# Side-chain edits at a nanobody interface with an ATP synthase epsilon chain

The site on the ATP synthase epsilon chain from unclassified Candidatus Melainabacteria posed a mixed chemical problem. Its helices interspersed nonpolar side chains with charged ones, many of them glutamates, beside a patch of strands and loops. A binder had to cover the nonpolar surface while accommodating the polar groups around it. All complexes described here were modeled, and all binding outcomes are predictions rather than measurements.

Target sequence: MKTFKLKVITPNAIVLDTNVEQIIARSIDGEIGILPDHTPLITPLSIAPFQYWEAGDRKVAAVLGGMMEVSKEGVTIISDHAALAENIDTVVADKEKELAEAKLAQKKDKIDIQKAEMELTRLLVMLEAVELAKRLKSTRVG

Starting nanobody (VHH): EVQLVESGGGVVQPGGSLRLSCVASRIPFSLSIMAWYRQTPGNQRDWLATITYSGRAVYADSVKGRFTVSRDNAKNTVYLQMNSLRPEDTALYYCRDLQFGYWGQGTLVTVSS

The two are predicted to dock like this:
């Protein structure tokens, strides 16, 4: 099956560097599917789950905004925050979500509200990514 | 230009119910994460609830069990069902788009006997 390179890069790490058959990403304008030999493009990404097919397995990552570049060499995603669904500890993420809810519920100035809101949003999308990964595996595994 | 328009506010007696609506335009609403806030005079805006694009919802403790957030992606609308209303729920209610950070202009809810 034809593949292309997928890299997901954050300031702290290369989160993913692998060959994939297909990706589904959420740009700010809508959902976009990338197959081998896709026409070049550059697009901003929304804060959303990201799907990719690696060696026939449909997998999920949380990509928390950023940019996607599609070229002849493959696809590169640059994001401030990204995590593979399989590496997300949901017990830790749920606890952090509860803390973010508490921070957001506190009456603070507008800057603190914006920061707490973004923190909650990131955690919700991380949990969405894990939930989607579970659904995708359960529909394929008999 | 992006617009968020709240509606459904009004005057209601304590213990009553209201359903607020927020219609979004010129955003990809089915991909959005939406929130409800409220504000009383002289105070900052208080977070009430957040709902993801898949319908997962979280609530501030002050409204859990009384308020329910929902969405209809076909109508580009998020809802806030408010039950068992109390005088302290009197406020200007706002919806907010978390992806781009837009606010609506608000809809007034008054709970009084």
């Amino acid at each position: 099956m034809k593949t292309f390179k997928l890299k997901v890069i954050t300031p702290n790490a290369i989160v993913l560097d692998t060959n994939v058959e297909q990706i589904i990403a959420r740009s700010i304008d809508g959902e976009i599917g990338i197959l081998p030999d896709h026409t070049p493009l550059i697009t901003p990404l929304s804060i959303a789950p990201f799907q990719y097919w690696e060696a026939g397995d449909r997998k999920v990552a949380a990509v928390l905004g950023g940019m996607m570049e599609v070229s002849k060499e493959g696809v590169t995603i640059i994001s401030d925050h990204a995590a593979l669904a399989e590496n997300i500890d949901t017990v830790v993420a749920d606890k952090e979500k509860e803390l973010a809810e508490a921070k957001l519920a506190q009456k603070k100035d507008k800057i603190d509200i914006q920061k707490a809101e973004m923190e909650l949003t990131r955690l919700l999308v991380m949990l969405e990514a894990v939930e989607l990964a579970k659904r995708l595996k359960s529909t394929r595994v008999g | 230009e992006v617009q968020l328009v709240e509606s459904g506010g009004g005057v209601v007696q304590p213990g009553g119910s209201l359903r607020l609506s927020c219609v979004a335009s010129r955003i990809p609403f089915s991909l959005s994460i939406m929130a409800w806030y409220r504000q009383t005079p002289g105070n900052q805006r208080d977070w009430l609830a957040t709902i993801t694009y898949s319908g997962r919802a979280v609530y501030a403790d002050s409204v859990k069990g009384r308020f329910t957030v929902s969405r209809d992606n076909a109508k580009n609308t998020v809802y806030l069902q408010m039950n068992s209303l109390r005088p302290e729920d009197t406020a200007l209610y706002y919806c907010r788009d978390l992806q781009f950070g837009y606010w609506g202009q608000g809809t007034l809810v008054t709970v009084s006997s």

Residues are numbered sequentially along each chain, not by an antibody convention. Every edit was made in the binder, and each trial was compared with its parent, the best design up to that point.

## 1. L31M/S54G

For this binder, L31M/S54G was predicted to hinder binding. In CDR1, M31 packed against target R26 and G30, as leucine had. In CDR2, glycine removed the hydroxyl of S54, and the hydrogen bond to target E128 disappeared. Binder Q44 also lost its packing against target D109. The missing hydrogen bond was a plausible cause, although this trial did not separate the edits. The starting design remained the parent.

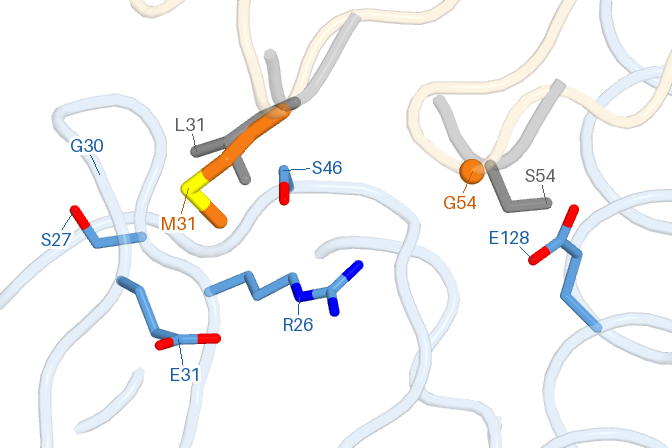
L31M/S54G near target R26, G30 and E128, with old side chains in gray, new ones in orange and target residues in blue. Dashes in these pictures mark polar contacts in a single prediction; a bond that most other predictions lack is treated as absent in the text.

## 2. Y53I/R56M

With Y53I/R56M, predicted affinity fell far below that of the parent. In the parent's CDR2, Y53 packed against target R26 and P49, while R56 lay against target L127 and formed a salt bridge with E131. The edits removed an aromatic ring and a positive charge together. The variant could not be placed reliably on the target, so its contacts were unknown, and it was set aside.

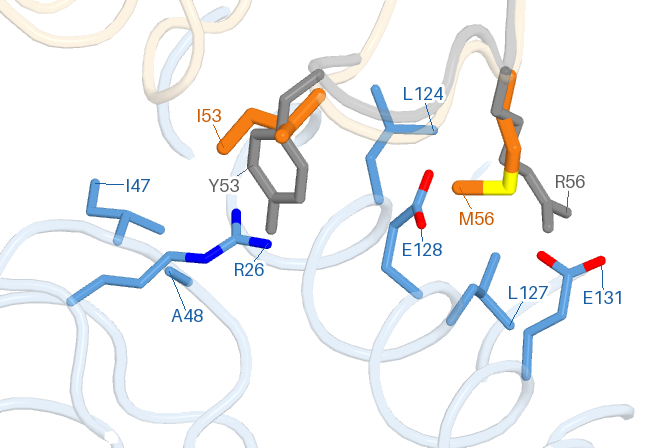
Y53I/R56M laid onto the parent's pose, near target R26, L127 and E131.

## 3. S54G

The S54G variant was predicted to engage the target much less strongly than the parent did. G54 only grazed target E128, where serine had formed a hydrogen bond. Binder Q44 also lost its hydrogen bond to the target K108 backbone and its packing against D109. In this parent, the loop appeared to rely on the serine to hold E128. The edit was not kept.

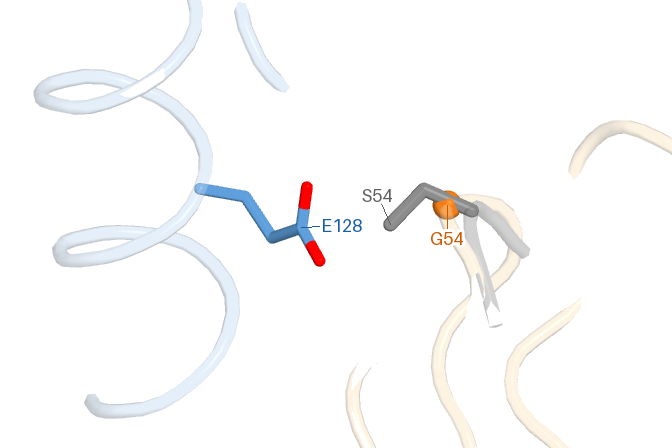
S54G beside target E128.

## 4. R56I

R56I yielded a looser binder in the prediction. Isoleucine packed against target E128 but gave up both the E131 salt bridge and the contact with L127, and binder Q44 lost its packing against target K108. Arginine had been close to a like charge, target K97, yet its long, positively tipped side chain apparently offered more than that repulsion cost. R56 was retained.

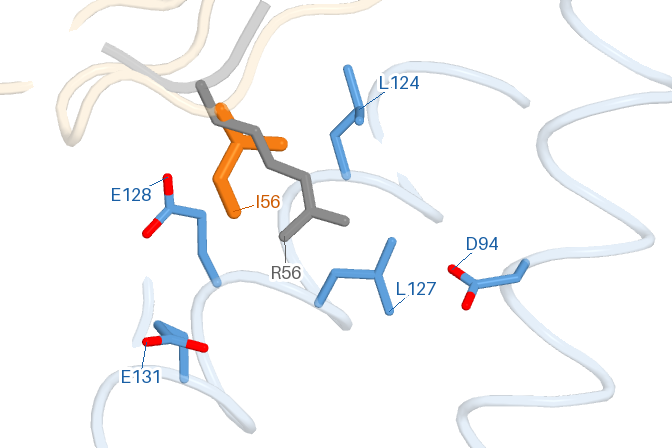
R56I near target L127, E128 and E131.

## 5. L31Q/Y53S

L31Q/Y53S was predicted to hinder binding severely. Q31 kept the contact with target G30 but lost R26. S53 formed a hydrogen bond to target R26 in place of the tyrosine's packing against R26 and P49, and binder Q44 gained a contact with target I113. Both edits withdrew packing from R26, which may have outweighed those gains. Neither was carried forward.

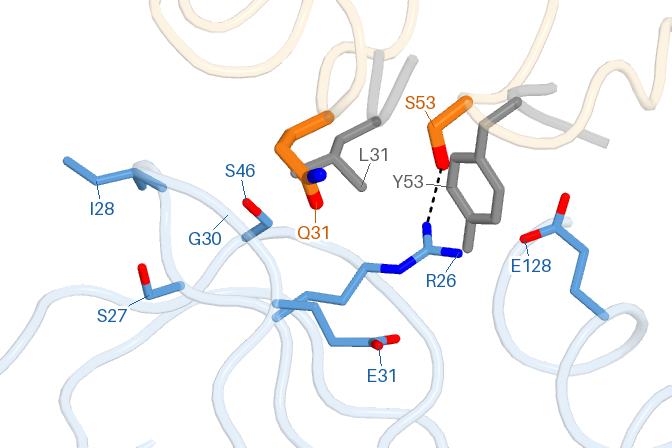
L31Q/Y53S near target R26, G30 and E31.

## 6. Y53S

With Y53S alone, computed affinity dropped sharply from the parent's. The serine again traded packing on target R26 and P49 for a hydrogen bond to R26, and binder W47 lost contact with target A105. This edit was therefore sufficient for a large predicted loss. A small hydroxyl group seemed a poor substitute for a broad ring lying against an arginine, and Y53 stayed.

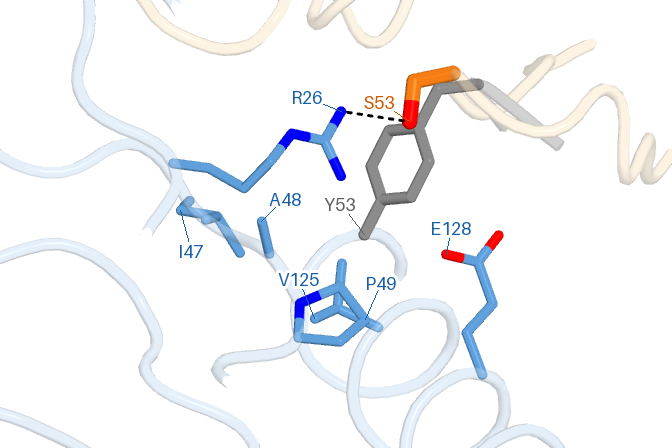
Y53S near target R26, A48 and P49.

## 7. L31M/I33P

The L31M/I33P variant was predicted to engage the target more strongly than the parent did. I33 had only brushed target T121 and V125, whereas P33 packed against I47 and T121. M31 kept just a marginal contact with target R26. Nearby, binder S30 gained a hydrogen bond to target R26 and a backbone-to-backbone bond with I28, and binder S32 bonded to the target I47 backbone. Binder Q44 and Y53 lost their packing against target D109 and P49, respectively.

Proline restricts the backbone and may have settled CDR1 into a shape suited to these bonds, but neither edit was tested alone. The variant became the parent.

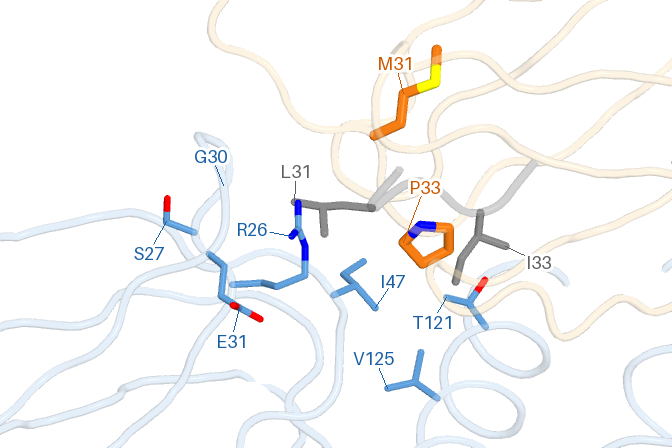
L31M/I33P near target R26, G30, I47 and T121.

## 8. T50S

T50S gave a much looser binder in the model. T50, in CDR2, had packed against target L124, whereas serine made no consistent contact. The two residues differ by one methyl group, suggesting that this small piece of nonpolar surface mattered against the helix leucine. Threonine was retained.

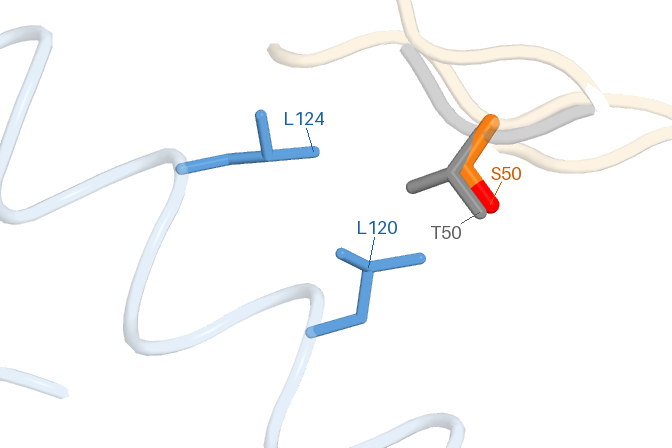
T50S near target L120 and L124.

## 9. S32H

For this binder, S32H was predicted to hinder binding. Histidine lost the hydrogen bond to the target I47 backbone and only skimmed I28 and S46. Binder S30 lost both of its hydrogen bonds, although M31 gained packing against target G30. The larger ring probably disturbed the close approach of CDR1, costing a neighbor's bonds as well as its own. The parent was unchanged.

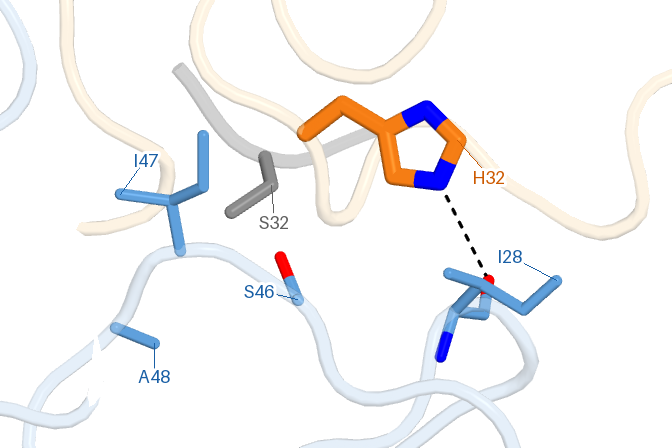
S32H near target I28, S46 and I47.

## 10. S32R/Q99P

With S32R/Q99P, predicted affinity was greatly diminished. In the parent, S32 bonded to the target I47 backbone, while Q99, in CDR3, bonded to the backbone of target L45 and I47 and packed against S46 and I47. Arginine is far bulkier than serine, and proline cannot donate a hydrogen bond, so either could have disrupted this patch. No dependable pose emerged to distinguish them, and both edits were dropped.

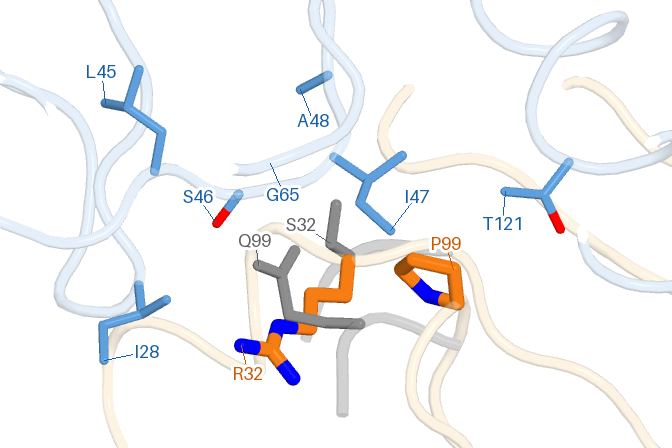
S32R/Q99P laid onto the parent's pose, near target L45, S46 and I47.

## 11. S54D

The S54D variant was predicted to engage the target far less strongly than the parent did. In this parent, S54 packed against target E128 and bonded to it through both side chain and backbone. Aspartate would put a negative charge beside that glutamate, making repulsion a likely explanation, though the variant's pose was too uncertain to show it. The edit was discarded.

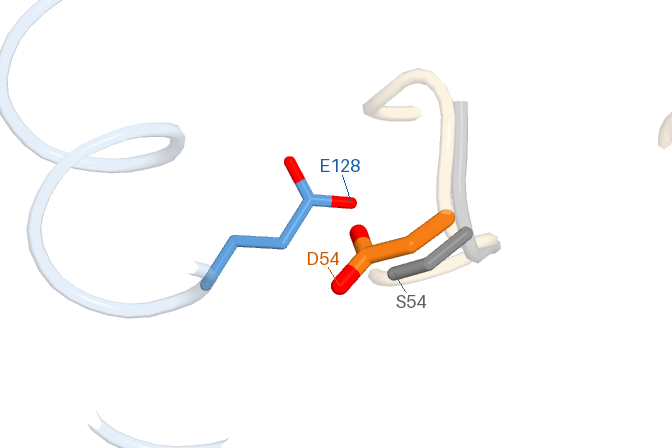
S54D laid onto the parent's pose, beside target E128.

## 12. L98Y

L98Y yielded a far looser binder in the prediction. At this CDR3 position, tyrosine packed against target E117 just as leucine had, so the contacts did not explain the loss. The larger ring may have fitted poorly against the helix. The edit was not kept.

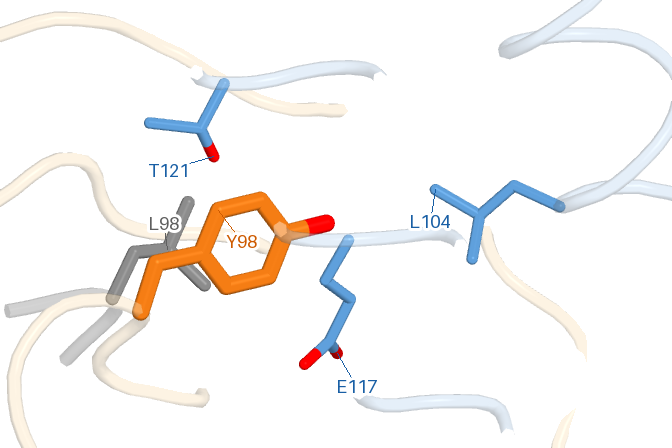
L98Y near target L104, E117 and T121.

## 13. S54G/L98I

S54G/L98I was predicted to help binding. I98 kept the packing against target E117 and added T121, perhaps because isoleucine branches closer to the backbone. G54 lost the serine's side-chain contacts but preserved the backbone hydrogen bond to target E128. That bond was absent in trials 1 and 3, which may explain why glycine was tolerated here. Neither edit was tested alone in this parent, and the pair was carried forward together.

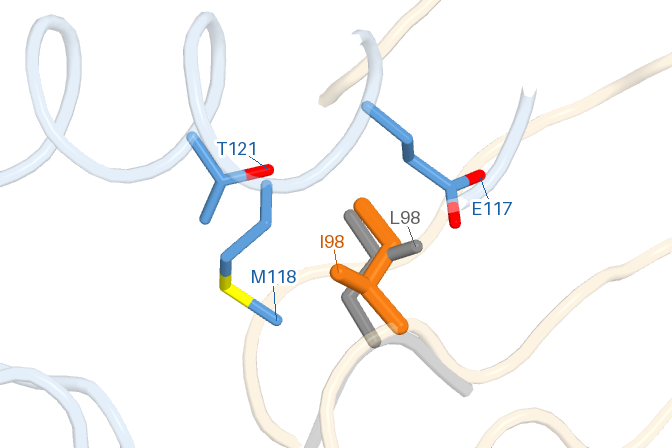
L98I near target E117, M118 and T121.

## 14. S32N/I98L

With S32N/I98L, computed affinity declined from the parent's. N32 lost the bond to the target I47 backbone and made only glancing contact with S46. L98 kept target E117 but lost T121, and binder Y37 lost its packing against target I113. The result fitted a preference for serine at 32 and isoleucine at 98, without showing how much each contributed. The parent stood.

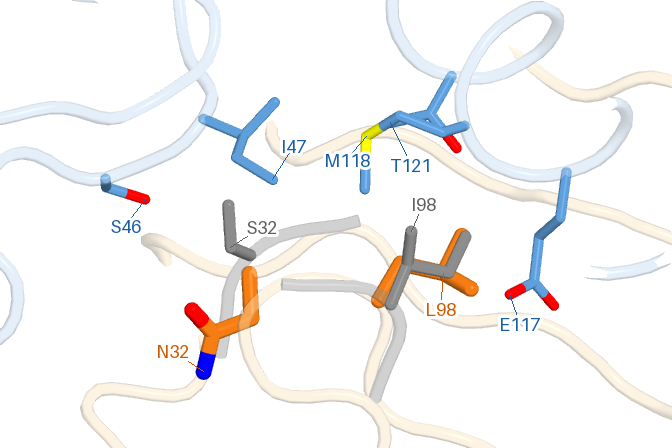
S32N/I98L near target S46, I47, E117 and T121.

## 15. V58G

The V58G variant was predicted to engage the target more strongly than the parent did. V58, in CDR2, had packed against target E101, L120 and L124, whereas glycine made only faint contacts with K97, E101 and L124. Binder Y37 also lost contact with target I113. However, binder T52 gained packing against target V125, R56 formed a salt bridge with target D94, and the Y59 backbone bonded to target E101. Removing the side chain probably let CDR2 settle more favorably along the helices. This variant became the parent.

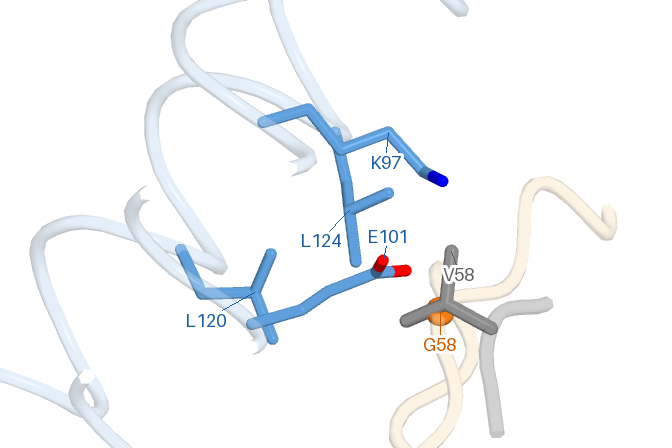
V58G near target K97, E101, L120 and L124.

## 16. T50V/I98G

T50V/I98G gave a looser binder in the model. V50 packed against target L120 instead of L124. G98 gave up the packing on target E117 and T121, retaining only light contact with E117 and M118. Binder F29, Y37 and R56 gained packing against target I28, I113 and E128, respectively, but R56 lost its D94 salt bridge and binder F100 lost I28. Reduced coverage of the helix was a plausible cause, though it could not be assigned to one edit. Neither was kept.

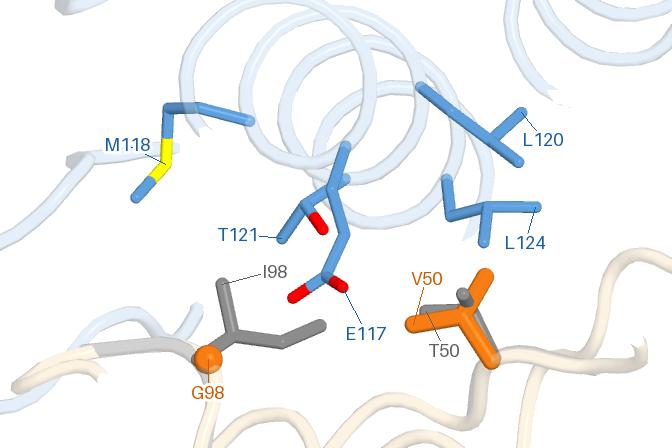
T50V/I98G near target E117, L120, T121 and L124.

## 17. F29M/T52F

For this binder, F29M/T52F was predicted to hinder binding severely. In CDR1, M29 lost the phenylalanine's faint contact with target I28. In CDR2, F52 packed against target I47, A48, V125 and E128 but lost the threonine's contact with L124 and its hydrogen bond to E128. Binder M31, Y37 and Y53 gained packing, yet the hydrogen bonds from binder S30 and S32 all disappeared. The bulky new ring may have displaced CDR1, although F29M could also have contributed. Both edits were dropped.

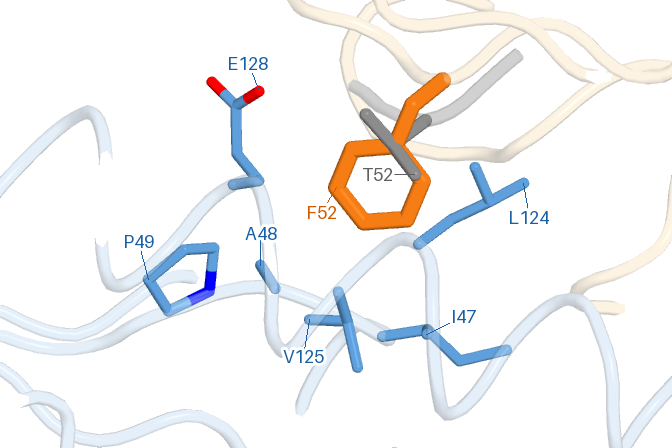
T52F near target I47, A48, V125 and E128.

## The resulting design

The best design came from trial 15 and carried L31M/I33P/S54G/V58G/L98I. Its interface was modeled with confidence, and it was predicted to bind far better than the starting nanobody.

Final sequence: EVQLVESGGGVVQPGGSLRLSCVASRIPFSMSPMAWYRQTPGNQRDWLATITYGGRAGYADSVKGRFTVSRDNAKNTVYLQMNSLRPEDTALYYCRDIQFGYWGQGTLVTVSS

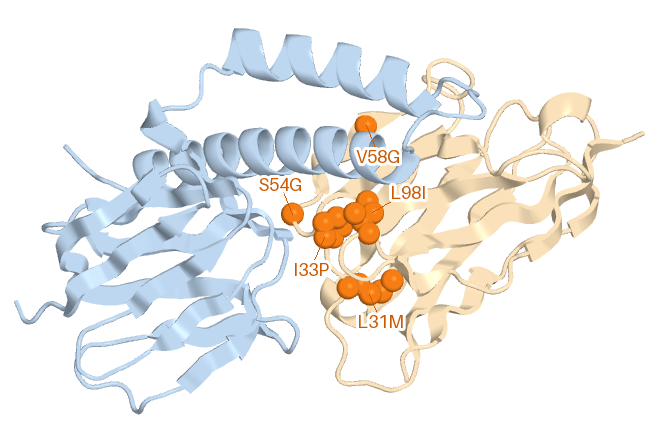
The final complex, with the target in pale blue, the binder in pale orange and side chains that differ from the start as orange spheres.

## What the predictions favored

Along the target's strands and loops, the predictions favored close hydrogen bonding. Binder S30 held target R26 and I28, while binder S32 and Q99 bonded to the backbone around target I47. Tyrosine at 53 supplied a broad surface against target R26.

Against the helices, they favored compact packing groups: P33 and I98 at target T121, and T50 and T52 at target L124. Framework W47 covered target E101, L104, A105 and L120. Glycine was preferred to valine at 58, whereas glycine at 54 appeared acceptable only when the backbone still bonded to target E128.

The target's acidic residues were met by positive charges and hydrogen-bond donors. Binder R56 paired with target D94 and E131, R96 and Y37 with E117, K64 with E101, and T52 with E128. Binder D46 supplied the opposite charge for target K107. Several of these residues, like W47, were never varied, so their roles rested on modeled contacts alone.

The predictions argued against enlarging binder residue 32, placing an acid at 54 or a tyrosine at 98, and removing the methyl at 50, the ring at 53 or the charge at 56. They also cautioned against added bulk at 52, tested only in a pair, where new packing came with the loss of hydrogen bonds to the target's backbone.